A minibinder for an S16 family serine protease

A surface that mixes exposed backbone, hydrocarbon and charge poses several chemical problems at once. Backbone groups need hydrogen-bond partners, nonpolar patches need cover of the right shape, and charges are costly to bury without compensation. The site studied here, on an S16 family serine protease from the Terrabacteria group, offered all three across a strand edge, neighbouring loops and helices.

The target sequence, possibly a single domain of the protein, was: LFYENSHTKPKNNIKISGTGGIEEDGTVTPIGGIYHKVLASKNNGAQIMFVPWGNYPGALGAKEDLGAKELEIIPVQNLSEAITYINEM

The starting binder, 64 residues long, was: PPNEPLTPEEMRAHAHAVALAQIAKEMGLRFVPSGEYDGRIPEDNPIYRRVIRLARRKLREARQ

The two are predicted to dock like this:
């Protein structure tokens, strides 16, 4: 029903990926090899890839170089930000 | 081979992915790997148990 008050889109089977280290408080930390991780995410059909902020410029460069138009790169500082993004998408 | 040990750097690089895999499972999304090592980690690894508990805790906190 198009006019019901649902403002959220269905999330069913959206493919996510991500990389990074994680600290006990949920802080997401940078890693090496971001280009290959973006390539792997693209090849596995990911629609969203959560990356550490320190890897964000490299991930964007890899996305552009690979032509990964279907992959959205989302930088996060911590796990709670990834959860918030998923809840609001 | 399935018994090849992960380096500390590889284990750290997997931690966020393990957390996201748990989050995807609980939120009705699919998780896909961002590297070839994602499918080789023994499921009884103590580091992953700790990361899974962290992901569950953050999901509970987000629901408050």
């Amino acid at each position: 029903l198009f006019y019901e008050n649902s403002h959220t889109k269905p999330k069913n089977n959206i493919k996510i990926s991500g990389t990074g280290g994680i600290e006990e408080d949920g802080t997401v930390t940078p890693i090496g090899g971001i280009y290959h991780k973006v390539l792997a995410s693209k090849n596995n059909g990911a629609q969203i890839m959560f990356v550490p902020w320190g890897n964000y410029p490299g991930a964007l460069g890899a996305k552009e170089d690979l032509g990964a138009k279907e992959l959205e790169i989302i930088p996060v500082q911590n796990l709670s930000e990834a959860i918030t993004y998923i809840n609001e998408m | 081979p399935p018994n090849e040990p992960l380096t500390p750097e590889e284990m750290r690089a997997h931690a966020h992915a393990v957390a996201l895999a748990q989050i995807a499972k609980e939120m009705g999304l699919r998780f896909v790997p961002s590297g070839e090592y994602d499918g080789r980690i023994p499921e009884d690894n103590p580091i992953y148990r700790r990361v899974i508990r962290l992901a569950r805790r953050k999901l509970r906190e987000a629901r408050q």

Nothing was measured in a laboratory: every structure was computed, and every effect was judged from the modelled interface.

The binder's first helix lay against a loop and a helix of the target. Its short strand paired with the target's backbone at Ile14 and Ile16, and its second helix reached the target's Glu24, Leu79 and Ile83. A script chose the edits, applying each set to the running best.

The first design combined Val32→Ala, Leu54→Phe and Leu59→Gly, and was predicted to bind far worse. The binder's strand residue Val32 had touched the target's Lys15, Asn44 and Ala46. In the second helix, Leu54 had met the target's Ile22 and Glu24, and Leu59 its Ile83. No reliable arrangement of the complex emerged afterwards. Shrinking two nonpolar side chains plausibly removed useful cover, though the three edits could not be separated.

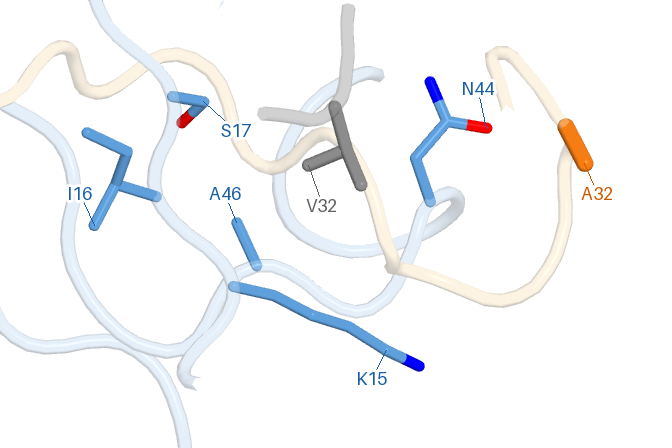
Val32→Ala near the target's Lys15, Asn44 and Ala46, with the variant laid onto the earlier pose, the old side chain gray, the new one orange and target residues blue. Only one of the repeated predictions is pictured each time, with dashes for its possible hydrogen bonds; a bond that most other predictions lack is treated as absent in the text.

With Ala13→Glu and Ala24→Glu, both in the first helix, predicted affinity fell steeply. The binder's Ala13 had only grazed the target's Thr19, Gly20 and Ile31, whereas Ala24 had sat against the target's Ile16. The variant could not be placed with confidence. A carboxylate forced against isoleucine would shed water without gaining a partner, making position 24 the likelier culprit.

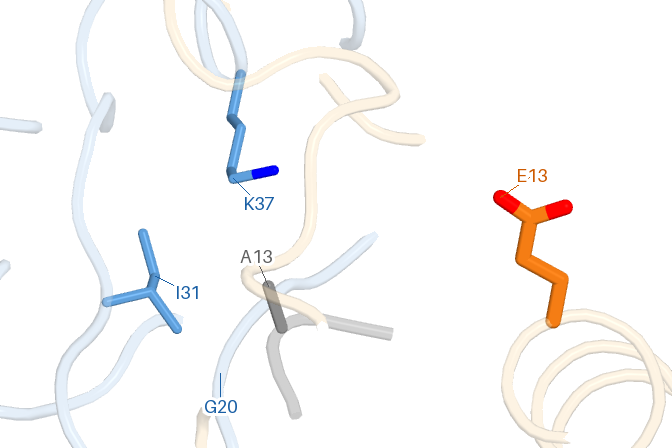
Ala13→Glu, laid onto the earlier pose, with the target's Gly20, Ile31 and Lys37.

Met27→Gln and Leu54→Gln gave a poorer predicted binder. At the end of the first helix, Gln27 kept methionine's contact with the target's Ile86 and added a hydrogen bond to its Asn87. Gln54 traded leucine's packing for a hydrogen bond to the backbone of the target's Glu24, and the binder's Lys58 lost contact with the target's Leu79. The new bonds apparently did not repay the lost nonpolar surface.

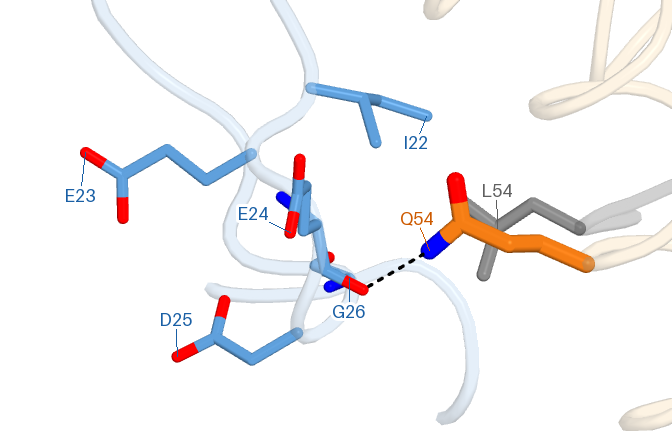
Leu54→Gln beside the target's segment from Ile22 to Gly26.

Ala13→Glu, now paired with Ser34→Ala, was expected to enhance affinity, and this design became the running best. Glu13 rested against the target's Ile31 and formed a salt bridge with its Lys37, a natural pairing for a hydrocarbon stem with a charged tip. In the loop after the binder's strand, Ala34 gave up serine's hydrogen bond to the backbone of the target's Gly18. The salt bridge was the more evident gain, although neither edit was isolated. The result also strengthened the suspicion that Glu24 had spoiled the earlier binder.

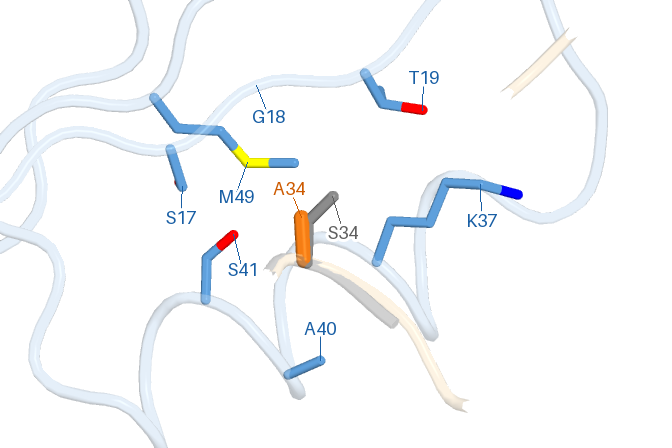
Ser34→Ala among the target's Ser17, Gly18, Lys37, Ala40 and Ser41.

The design with Glu13→Phe and Leu29→Asp was predicted to bind much worse. Phenylalanine could not preserve the salt bridge to the target's Lys37. Leu29, in the loop before the binder's strand, had nestled among the target's Ile16, Ile86 and Met89, poor surroundings for a short, charged aspartate. Either change could explain why no dependable complex was found.

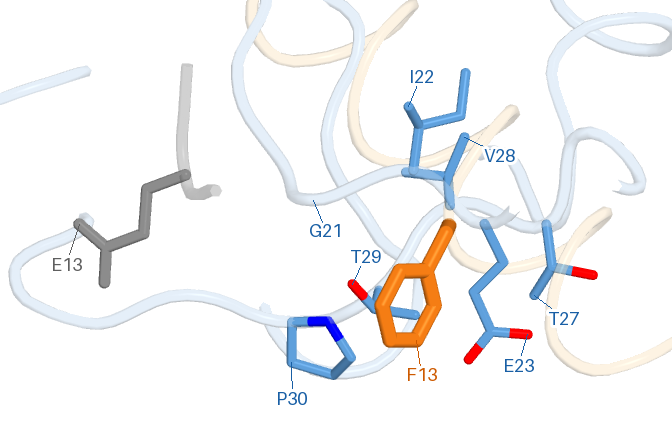
Glu13→Phe, laid onto the earlier pose, near the target's Gly21, Ile22, Val28 and Pro30.

Predicted affinity dropped sharply with Met27→Lys, Pro33→Thr and Leu59→Pro. Lys27 still touched the target's Ile86 and, like glutamine before it, bonded to its Asn87. Thr33, just past the strand, retained the backbone hydrogen bond to the target's Asn44. Pro59, however, lost leucine's contact with the target's Ile83. Proline also lacks the amide hydrogen that a helix needs, so it may have distorted the second helix.

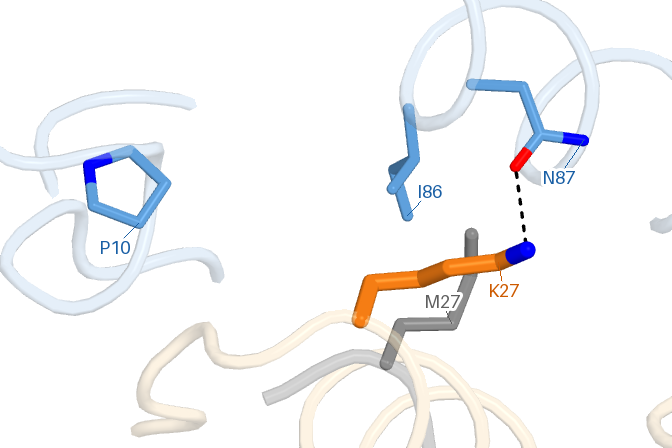
Met27→Lys with the target's Pro10, Ile86 and Asn87.

His16→Leu together with Arg30→Glu was expected to reduce affinity. The binder's His16, in the first helix, had lain across the target's Thr19, Gly20, Ile22 and Val28 and bonded to the Thr19 backbone. Leucine lost that bond and the Ile22 contact. On the strand, Glu30 preserved the backbone pairing while removing a positive charge beside the target's Lys15. That change looked benign, so suspicion fell on the loss of histidine's flat, polar ring.

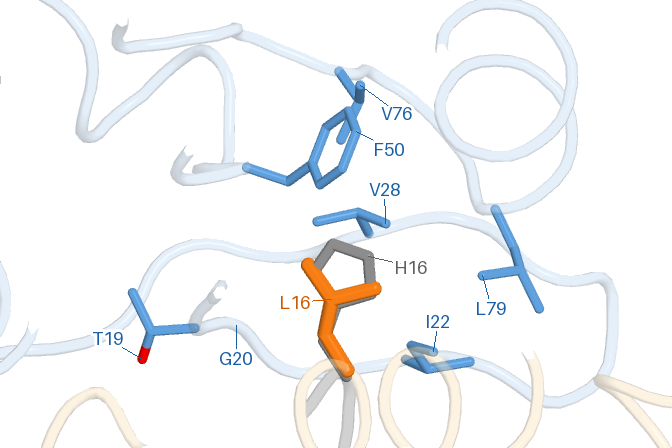
His16→Leu with the target's Thr19, Gly20, Ile22 and Val28.

When Arg30→Glu came with Glu10→Gln instead, predicted affinity was essentially unchanged, and the running best stood. Position 10, in the first helix, did not engage the target with either side chain. Glu30 again kept the strand pairing and touched the target's Lys15. Relieving the like-charge pair thus brought no evident benefit here, and Leu16 became the more probable cause of the previous decline.

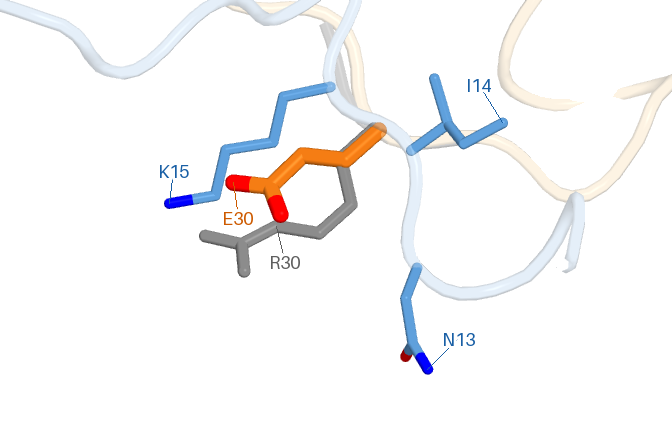
Arg30→Glu beside the target's Asn13, Ile14 and Lys15.

His14→Gln, Arg30→Glu and Ile47→Phe produced a better predicted binder, and all three edits were carried forward. Position 14 of the first helix stayed clear of the target, while Glu30 touched the target's Asn12 and Lys15. In the second helix, Phe47 reached the target's Glu24, which isoleucine had not steadily contacted. An aromatic ring can lie against the methylene groups of glutamate, and this added reach was a plausible, unproven source of the gain.

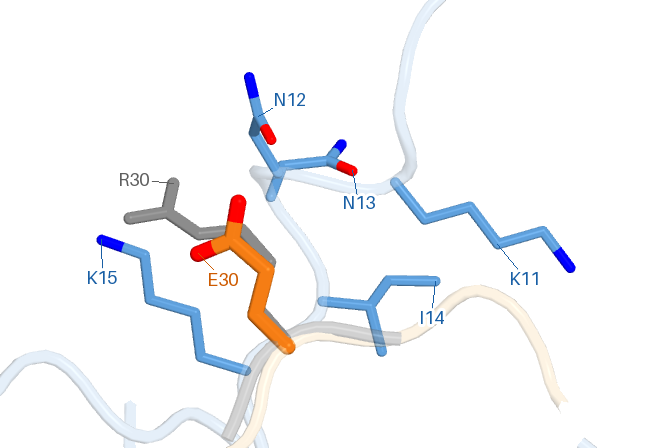
Arg30→Glu alongside the target's segment from Lys11 to Lys15.

Met27→Phe with Gly28→Val was predicted to bind far worse. The binder's flexible Met27 had fitted against the target's Ile86 and Asn87, while Gly28, in the following loop, only brushed its Lys11. The model no longer settled on a trustworthy complex. A rigid ring may have crowded the site, or valine may have resisted a backbone turn that glycine adopts easily.

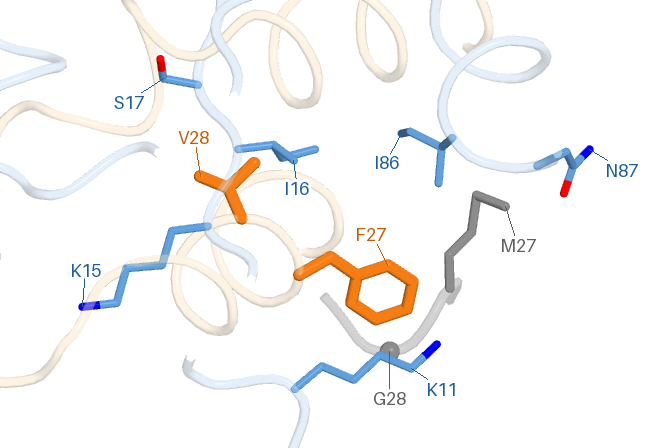
Met27→Phe and Gly28→Val, laid onto the earlier pose, with the target's Lys11, Ile16, Ile86 and Asn87.

A large fall in predicted affinity followed Gly28→Pro and Phe47→Ile. Neither new residue held a contact, so the ring's cover of the target's Glu24 was gone. The binder also shifted, and its Ala24, Leu29 and Leu59 lost touch with the target's Ile16, Met89 and Ile83, respectively. Earlier designs had tolerated Ile47, which suggested that proline had reshaped the loop.

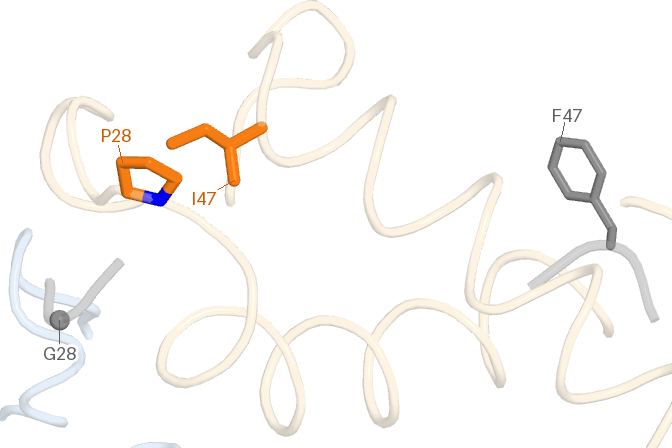
Gly28→Pro and Phe47→Ile, with the old binder laid onto the new pose and no target residue close enough to draw.

His16→Tyr and Pro33→Tyr made a poorer predicted binder. Tyr16 kept histidine's packing partners and also reached the target's Leu79, but lost the hydrogen bonds to the backbone of its Thr19 and Gly20. Tyr33 maintained the backbone bond to the target's Asn44. As with leucine, histidine's size and polarity may have suited this loop better, although losing proline's rigidity could also have mattered.

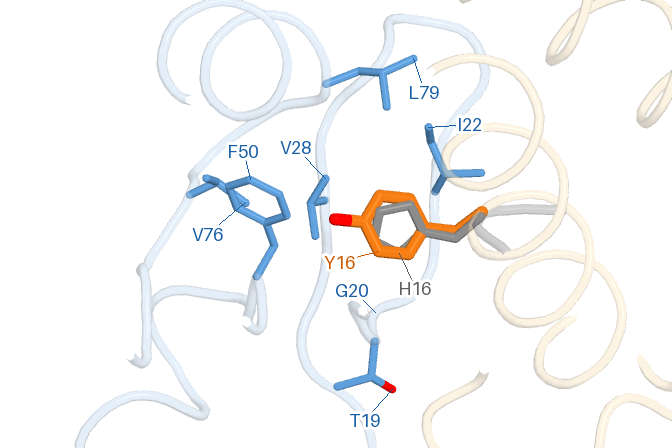
His16→Tyr with the target's Thr19, Gly20, Ile22, Val28 and Leu79.

The design carrying Ile23→Leu, Pro33→Ser and Leu54→Phe was predicted to bind worse. In the first helix, Leu23 retained the target's Ile83 but lost its Leu79. Phe54 likewise left Leu79, touching the target's Asp25 and Gly26 instead, while Ser33 kept the backbone bond to its Asn44. Both nonpolar edits thus uncovered the same leucine, suggesting that shape mattered as well as hydrophobicity.

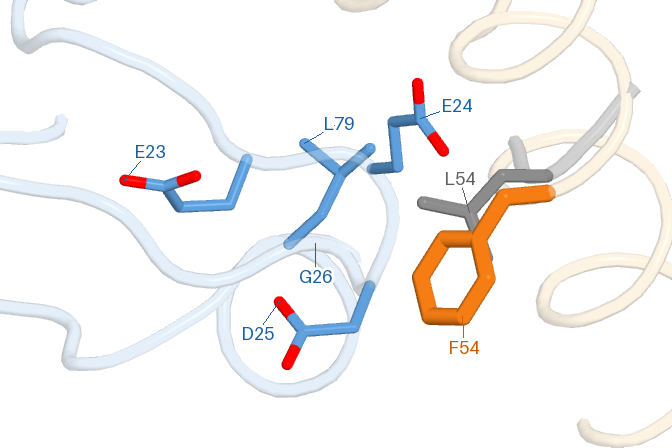
Leu54→Phe with the target's Glu24, Asp25, Gly26 and Leu79.

Glu13→Phe, Gly28→Tyr and Phe31→Met were expected to reduce affinity greatly. The binder's strand residue Phe31 had made only glancing contact with the target's Ile16 and Ser17. The other edits removed the partner of the target's Lys37 and the loop glycine, repeating losses seen in earlier poor designs. With no credible complex to inspect, their shares remained unknown.

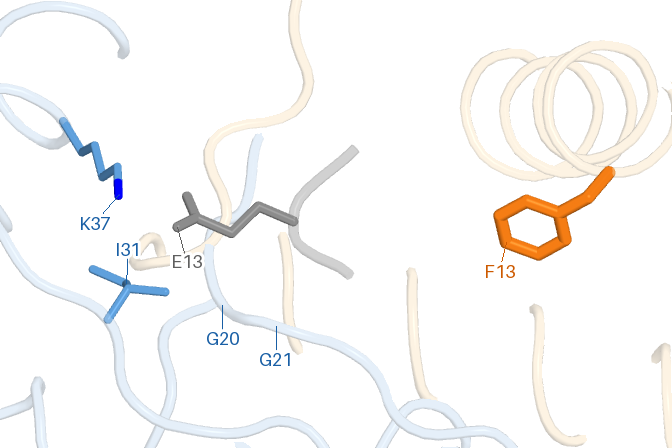
Glu13→Phe, laid onto the earlier pose, with the target's Gly20, Gly21, Ile31 and Lys37.

Predicted affinity rose with Glu4→Arg and Ile52→Val, giving a new running best. Neither position, one in the opening loop and one in the second helix, engaged the target before or after. Elsewhere, the binder's His16 gained contact with the target's Gly18 while losing its two hydrogen bonds, and Met27 reached the target's Ile83. These contacts did not explain the gain, but they did suggest that histidine's hydrogen bonds were dispensable.

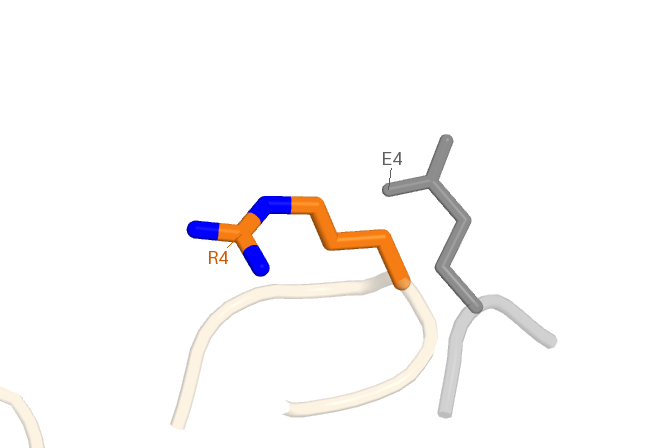
Glu4→Arg, with no target residue close enough to draw.

Ile23→Lys, Arg50→Tyr and Leu54→Ala yielded a much poorer predicted binder. Lys23 bonded to the target's Asn87 but brought a charge alongside its Ile83 and Ile86. In the second helix, Tyr50 forfeited arginine's salt bridge with the target's Glu24, and Ala54 no longer reached its Asp25 or Leu79. The binder's His16 also lost several contacts, so the damage probably had more than one source.

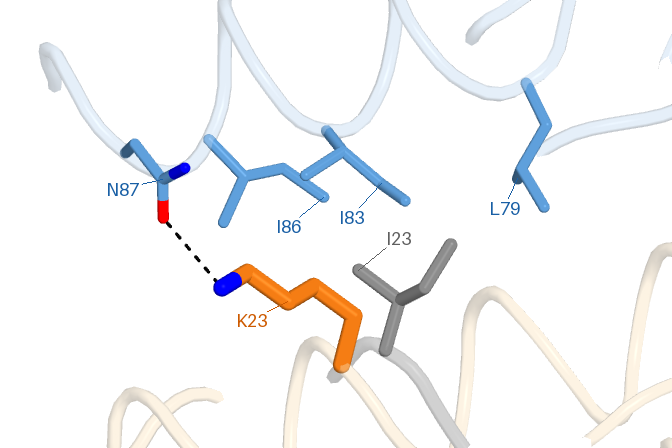
Ile23→Lys with the target's Leu79, Ile83, Ile86 and Asn87.

The combination of Glu13→Asn, Ala19→Ser and Ala62→Leu was predicted to bind far worse. Asn13 still touched the target's Ile31 but, being shorter and neutral, made no salt bridge with its Lys37. Ser19, in the first helix, put a hydroxyl where alanine had met the target's Leu79. Near the binder's end, Leu62 turned a faint contact into packing against the target's Ile83, Thr84 and Asn87. Any benefit from this was apparently outweighed, perhaps by the missing charge pair.

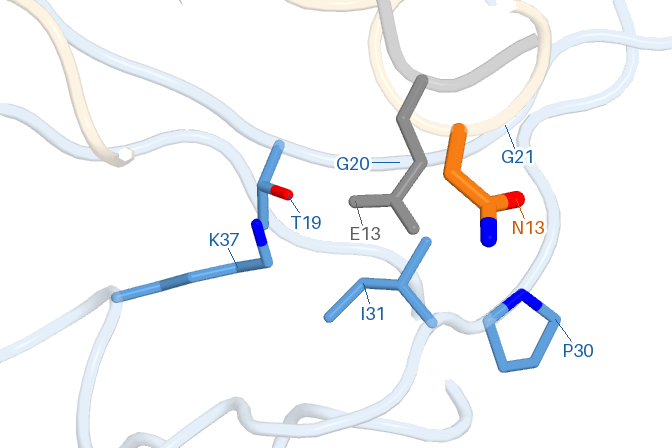
Glu13→Asn with the target's Gly20, Pro30, Ile31 and Lys37.

With Arg50→Gln and Leu59→Pro, predicted affinity fell heavily. Gln50 stayed against the target's Glu24 but exchanged the salt bridge for a hydrogen bond to its backbone. Pro59 once more abandoned the target's Ile83. Both a lost charge pair and a disturbed helix were plausible causes.

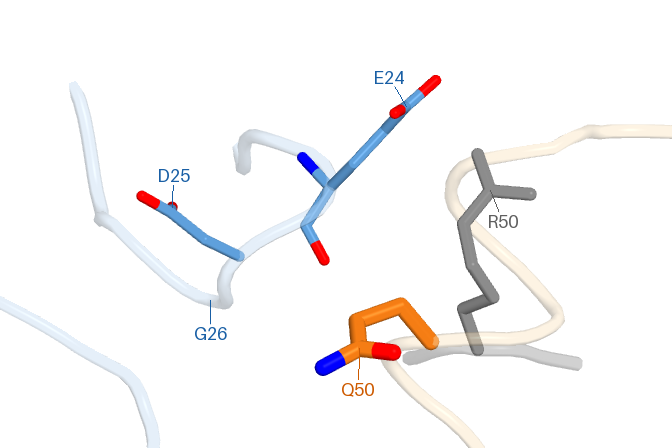
Arg50→Gln with the target's Glu24, Asp25 and Gly26, the old binder laid onto the new pose.

The best design overall carried Glu4→Arg, Ala13→Glu, His14→Gln, Arg30→Glu, Ser34→Ala, Ile47→Phe and Ile52→Val. It was predicted to bind far better than the starting binder, with a confidently modelled interface.

Its sequence was: PPNRPLTPEEMREQAHAVALAQIAKEMGLEFVPAGEYDGRIPEDNPFYRRVVRLARRKLREARQ

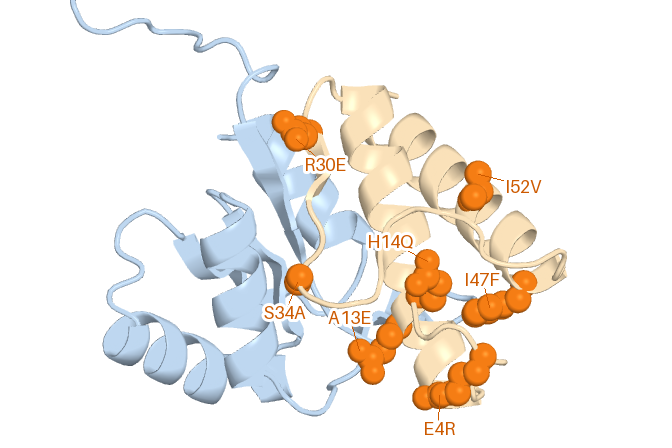
The final complex, with the target pale blue, the binder pale orange and the side chains that differ from the start as orange spheres.

Because edits always came in groups, the lessons about individual positions were inferences. The predictions favored a nonpolar core over the target's Ile16, Leu79, Ile83, Ile86 and Met89, supplied by small alanines at binder positions 19 and 24 and by Ile23, Met27, Leu29, Leu54 and Leu59. They also favored a strand paired with the target's Ile14 and Ile16 through binder positions 30 and 32, with valine at 32 and either arginine or glutamate tolerated at 30. The binder's compact His16 ring suited the target's stretch from Gly18 to Ile22. Around this core, the preferred designs matched charges, with the binder's Glu13 on the target's Lys37 and its Arg50, supported by Phe47, on the target's Glu24.

The predictions disfavored designs that put polar or charged groups into the nonpolar core, even when these made new hydrogen bonds, and designs that broke either salt bridge. They also counselled against replacing the binder's Gly28 or Pro33, and against proline or glycine in place of Leu59.